A proline stood on a loop of the target, the enzyme 3-deoxy-manno-octulosonate cytidylyltransferase from Caproicibacter, offering a nonpolar ring and an exposed backbone oxygen. The binding site ran from this loop across a neighbouring helix, and the binder was a 63-residue miniprotein. None of these designs was made or assayed, so every structure and outcome here is a computed prediction.

The target sequence was: MPVLPYLAIVQARMGSSRLPGKVMADLCSKPIVWHVIERLRLSERVGGIVVAIPTGARDDVLSAYLHEIGAEVFRGSETDVLSRFCQASRAHPSHAIVRVTADNPLFDPKVLDETVKYFEKGGYRYARTEGFPLGVGAEVFTASLLEEANGRAITPYEREHVTPYMYTSQESRGAYNCGKNRSRIRFTVDTEEDLLFMRKIYGHFFRGVHNFFLDDILAYLGEEI

The starting binder was: KKKLSKEQKKYFEKNFKLFSKFKSKKILKFFKKFYLSYFRKNGYSPDFLKKIFKKRLKILKKK

Predicted starting complex, target first:
């Protein structure tokens, strides 16, 4: 098989103190993780998707669901998420990795595609979206930088959050930005309040297909475009 | 034993309603196991989960 230019790795786990099993929680009759995967499939730049989950028994339900829907699954360490990413990357060779977390059901594939274009134009080893609502964007990095980080990152914080070494080690890192800082807007799901807000947005837009994007959502919320 | 809030009960009920729509009983069995483990670790009685699981199975048998 040819090496894919961009592999998306979706990190997911059942563990959550405030919303146990949130990645499998109901959102318009589908699990949240299903929505993230479906929105990611709309990207024109991502050539493959792997959902990276822990090996522990409490994530067996997530593994079983992902297999039922035909998603590619990789199982690794619960706490050493950087190692899990690196091993998933080795199992699915690519030039570069797109990191997505499964608690972001308004992840925006158009913003991702623009971030990838920016990453390519600038010749970066690491870039991320900045200034967008929390949960909209992604991080993009070369497979070689992921390998380097796995070999050099020391602290538990670096290992758990995957990209801190990559972000801090690059003198010329990329930051794709739309010009207006909207990071005060929260689209990630961690609490019951987050989930209720998400259900309001999805209740307005989702009719079985993902055809609504950041600008549609901002307009609905009365936010400046 | 800790008591579940109204909001927690709604959260679990909606999730089990979703899970009863999957064809594989393996997934529903794993969900029950996951949430029972969570309840035990956090000091909740399993009775609420057992009740909703029986309710969802009864509905599935009518289909």

The binder's first helix lay along the target's loop from L19 to P31, which included that proline, P20. Its second helix reached from P20 to the target's helix at D60 to E68. Each step made one or more replacements in the binder and was compared with the reference, the best design up to that point.

## Step 1: K21H

With K21H, the modelled interface was essentially unchanged. The binder's lysine had only grazed the target's S29, and histidine made no lasting contact, so there was probably little to lose. The reference stayed.

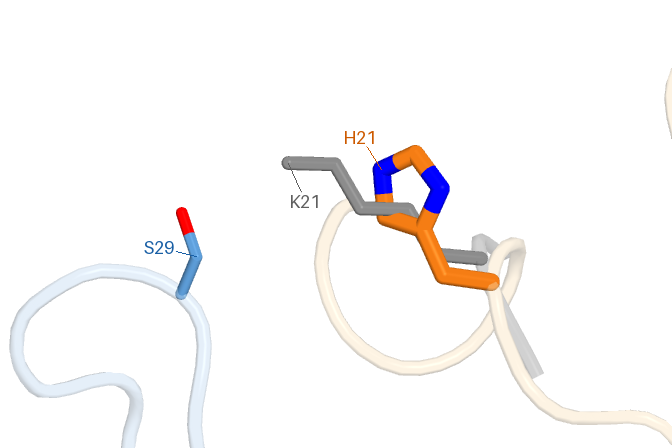
K21H beside the target's S29, with the old side chain in gray, the new one in orange and target residues in blue. These views use one predicted model apiece and draw its polar contacts as dashes; the description keeps to bonds found in a majority of the models.

## Step 2: E7D/I27V/Y35F/Y38M

E7D/I27V/Y35F/Y38M was predicted to bind far worse, and no reliable pose emerged. The binder's Y35 had hydrogen-bonded to the backbone of the target's P20, which phenylalanine cannot do, and Y38 had rested against the same proline. With four simultaneous replacements, none could be singled out.

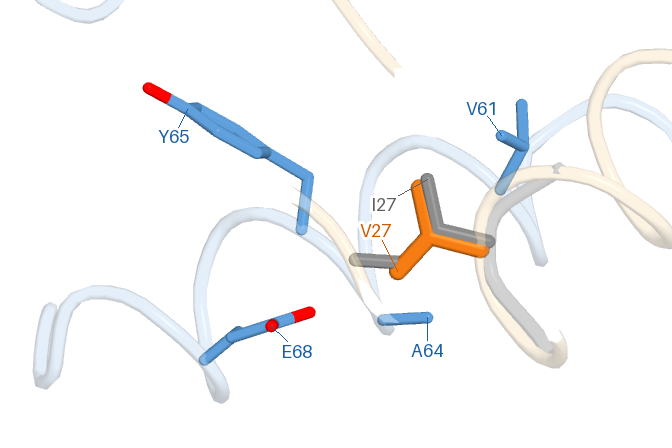
I27V near the target's V61, A64, Y65 and E68.

## Step 3: Q8E/Y11M/F22H/I27Y

The modelled interface deteriorated sharply with Q8E/Y11M/F22H/I27Y, leaving no trustworthy pose. The binder's Y11 had touched the target's L19, P20, A25 and L195 and hydrogen-bonded to the P20 backbone, while F22 and I27 had flanked the target's Y65. Both patches were altered at once, so the cause remained open.

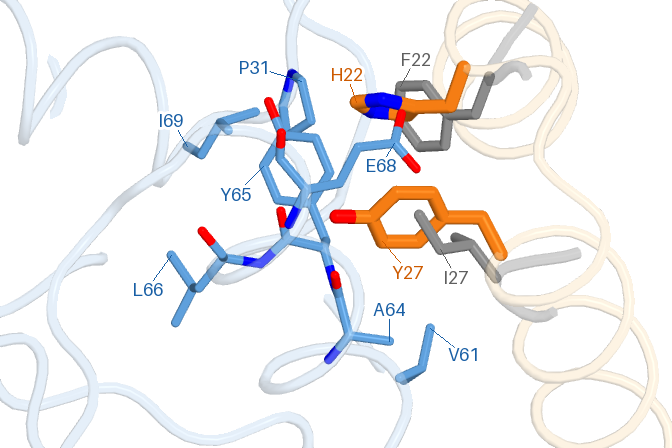
I27Y and F22H laid onto the earlier pose, near the target's P31, A64, Y65 and E68.

## Step 4: K21R/I27L/F34N/Y38W

Predicted binding was also much worse for K21R/I27L/F34N/Y38W, which could not be placed with confidence. The binder's F34 had spanned the target's M14, P20, G21 and R58. A small, polar asparagine would cover that surface poorly, though its effect was not isolated.

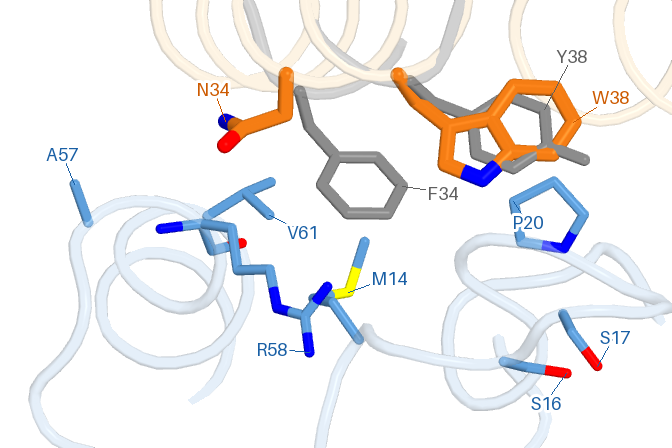
F34N and Y38W laid onto the earlier pose, near the target's M14, P20 and R58.

## Step 5: F22Y

F22Y made no appreciable difference to the modelled interface. The new tyrosine hydrogen-bonded to the target's Y65 but left P31, while the binder's F19 picked up both residues. Gains and losses apparently balanced, and phenylalanine was kept.

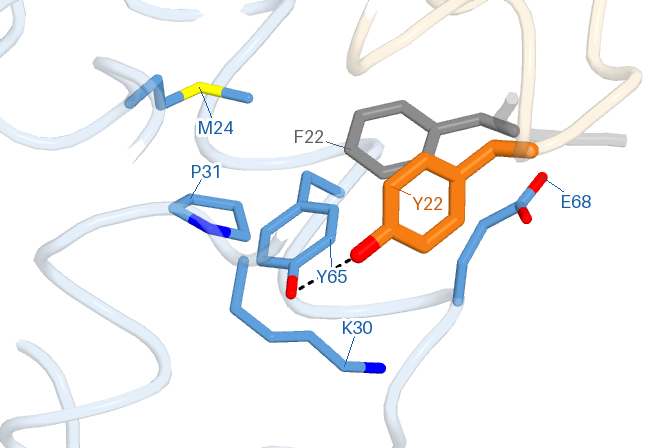
F22Y near the target's P31 and Y65.

## Step 6: I27V

I27V on its own was predicted to bind better, and it became the reference. Valine met the same target residues as isoleucine: A64, Y65 and E68. Elsewhere, the binder's K26 reached A64 and its K14 moved away from the like-charged R199, although F19 and F22 each lost a contact. Perhaps the shorter side chain let the helices settle more comfortably. Evidently valine alone had not caused the collapse in step 2.

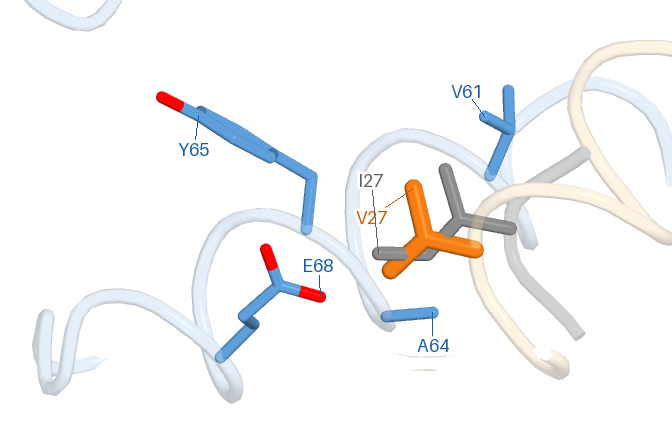
I27V against the target's V61, A64, Y65 and E68.

## Step 7: K23Q

With K23Q, the modelled interface deteriorated. In the binder's loop, K23 had lain against the target's E68 and made a backbone hydrogen bond to it. Glutamine touched Y65 instead, and the binder's S24 lost its own backbone bond to E68. A positive charge may have helped hold the loop near that acidic residue.

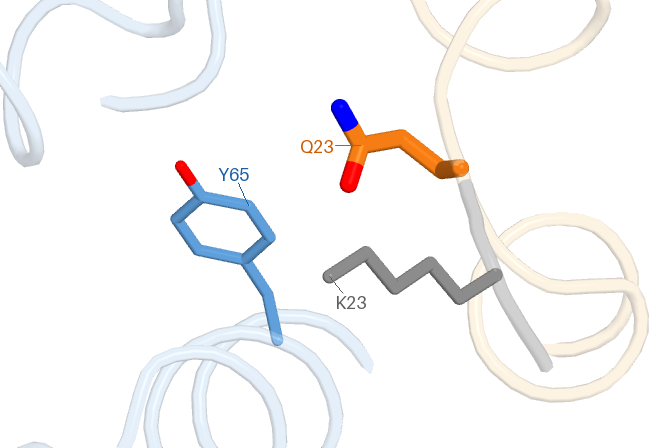
K23Q near the target's Y65, with the old binder laid onto the new pose.

## Step 8: K23Y/F30V/F31Y/Y35S

K23Y/F30V/F31Y/Y35S was predicted to bind much worse and gave no dependable pose. The binder's F30 and F31 had covered a largely nonpolar patch around the target's V61. Shrinking one and adding a hydroxyl to the other may have hurt, but so may replacing the residues that held the target's E68 and P20.

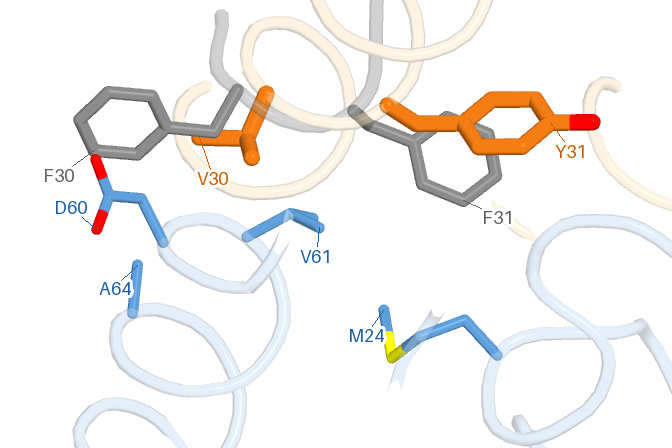
F30V and F31Y laid onto the earlier pose, near the target's M24, D60, V61 and A64.

## Step 9: Y38W

Predicted binding held level with Y38W. Tryptophan leaned on the target's P20 as tyrosine had, suggesting that either flat ring suited the proline. The binder's K14 drifted back toward the target's R199, and the reference was retained.

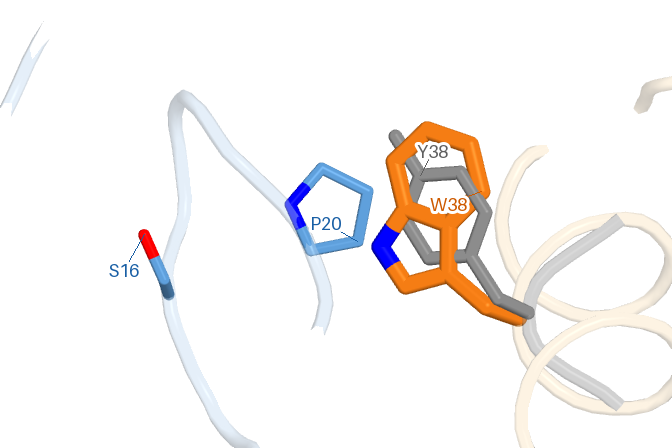
Y38W near the target's S16 and P20.

## Step 10: K14R

K14R left the modelled interface about as good as before. Lysine had formed a salt bridge with the target's D26, whereas arginine lost it and sat by the positive R199. That looked unfavorable, so the contacts did not explain the tie. Lysine stayed.

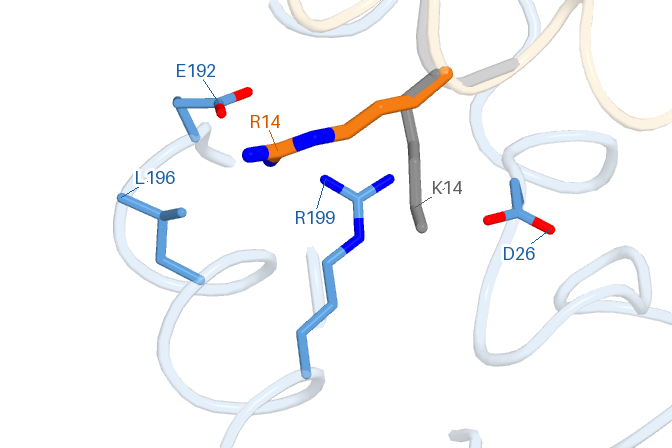
K14R near the target's D26 and R199.

## Step 11: F30L/F31L/Y38W/F39A

The modelled interface improved with F30L/F31L/Y38W/F39A, and all four replacements were carried forward. The leucines kept hold of the target's V61 but gave up A64 and M24, while the binder's F19 gained the target's M24, P31 and Y65. W38 lay on P20, position 39 made no lasting contact before or after, and the binder loop's backbone bonds to E68 disappeared. Smaller side chains may have made room for F19, but the gain belonged to the set as a whole.

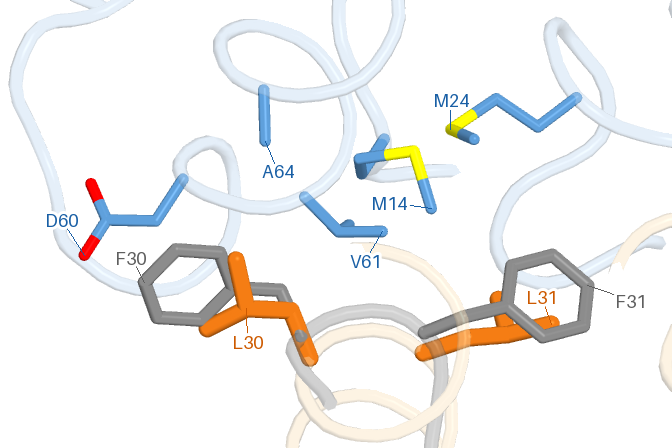
F30L and F31L near the target's M24, D60, V61 and A64.

## Step 12: N15M

N15M was predicted to bind about as well as the new reference and was not adopted. Asparagine had hydrogen-bonded to the backbone of the target's D26. Methionine lost that bond but touched M24 as well as A25, plausibly trading a polar contact for a nonpolar one of similar worth.

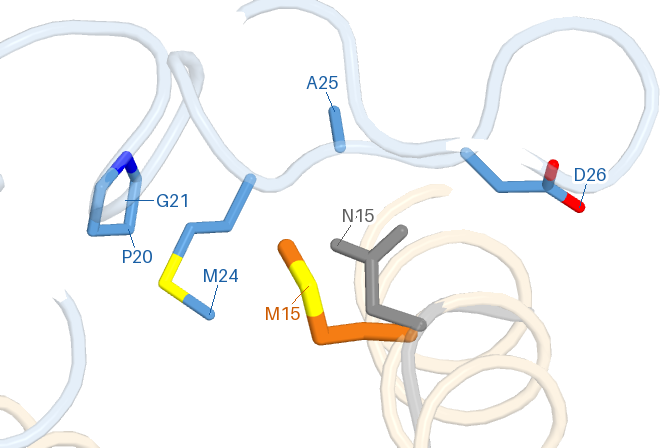
N15M near the target's M24, A25 and D26.

## Step 13: L18E

For L18E, predicted binding was worse. Leucine had nestled among the target's D26, S29, K30 and P31. Glutamate gained a hydrogen bond to S29, but lost K30 and P31 and put a negative charge beside D26. Repulsion and poorer packing probably outweighed the new hydrogen bonds here and nearby.

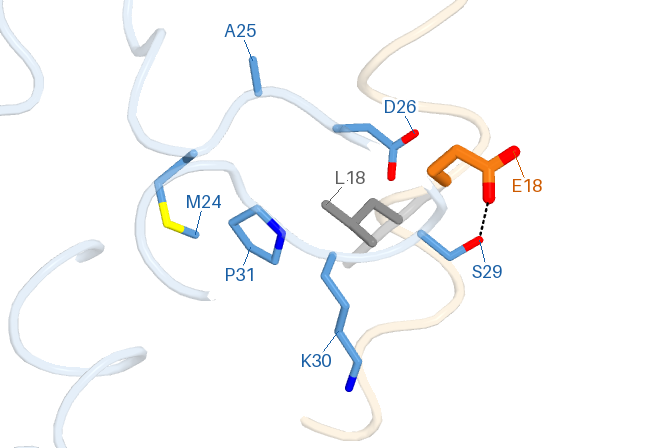
L18E among the target's D26, S29, K30 and P31.

## Step 14: F12L/N15V/L18Q/F34T

F12L/N15V/L18Q/F34T made the modelled interface deteriorate severely, with no credible pose remaining. It removed two aromatic rings from the target's P20, took away the side chain that had bonded to the D26 backbone, and made binder position 18 polar. Any of these could have contributed.

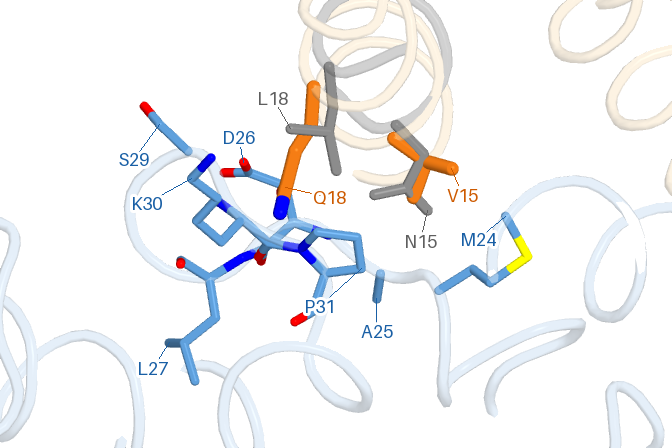
L18Q and N15V laid onto the earlier pose, near the target's A25, D26, S29 and P31.

## Step 15: Q8L

Q8L was predicted to bind worse. Glutamine had merely brushed the target's E192, and leucine just reached R18 and P20. Farther away, the binder's F22 lost the target's E68 and I69. That hinted at a shifted pose, but the faint local contacts offered no clear explanation.

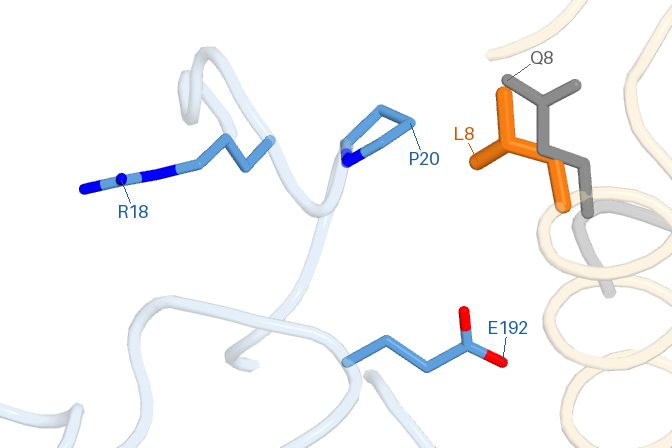
Q8L near the target's R18, P20 and E192.

## Step 16: Q8H/Y11Q/V27I/F34Q

The modelled interface deteriorated greatly under Q8H/Y11Q/V27I/F34Q. Histidine gained a hydrogen bond to the target's E192, but Q11 lost P20 and only skimmed its other neighbours, and Q34 retained just R58. Position 27 also reverted to the less favored isoleucine. Losing two rings from the proline was a likely cause, though the replacements could not be separated.

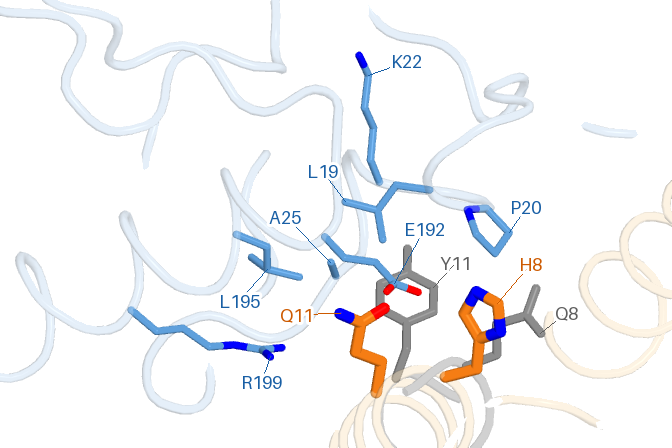
Y11Q and Q8H near the target's L19, P20, E192 and L195.

## Step 17: Y11F

Y11F, which removed just a hydroxyl group, was predicted to bind far worse. Phenylalanine still touched the target's L19 and L195, but lost A25, P20 and the hydrogen bond to the P20 backbone. The binder's Y35 bonded to that backbone instead, yet its F19 came away from M24, P31 and Y65. The hydroxyl probably fixed the ring, and with it the first helix, in position. This also fitted the poor predictions for the sets containing Y11M and Y11Q.

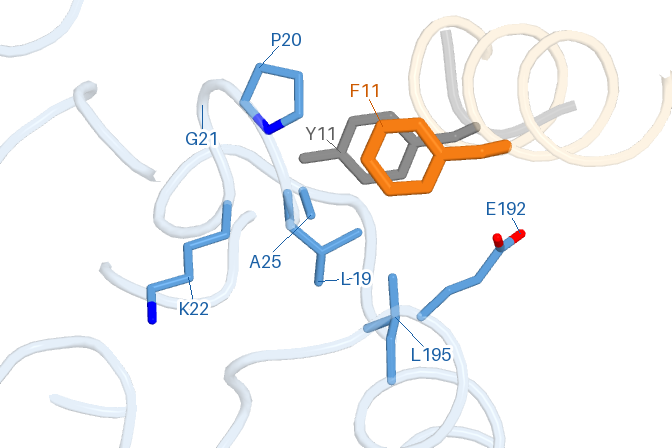
Y11F near the target's L19, P20, A25 and L195.

## What the predictions favored

The best design overall came from step 11 and carried I27V/F30L/F31L/Y38W/F39A. It had a confidently modelled interface and was predicted to bind better than the start.

Its sequence was: KKKLSKEQKKYFEKNFKLFSKFKSKKVLKLLKKFYLSWARKNGYSPDFLKKIFKKRLKILKKK

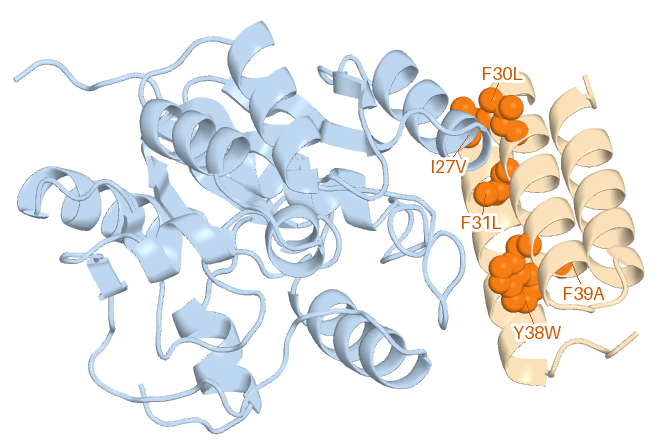
The final complex, with the target in pale blue, the binder in pale orange and side chains that differ from the start as orange spheres.

Above all, the predictions favored a tyrosine at binder position 11, packed against the target's P20 and hydrogen-bonded to its backbone. The binder's F12, F34 and W38 completed an aromatic cluster around that proline. Every variant lacking F34 fared badly, although each carried other replacements too.

Further along the target's loop, the models preferred leucine at binder position 18, with F19 bridging to the target's Y65. Against the target's helix they favored modest aliphatic side chains: valine at binder position 27 and, as part of a set, leucines at 30 and 31. Binder positions 14, 15, 21, 22 and 38 each tolerated the alternative tried alone.

The predictions argued against removing the binder's Y11 hydroxyl, placing an acid at its position 18 beside the target's D26, and swapping its K23 for glutamine or its Q8 for leucine. An added hydrogen bond was no guarantee of better predicted binding, particularly where nonpolar packing was lost in exchange.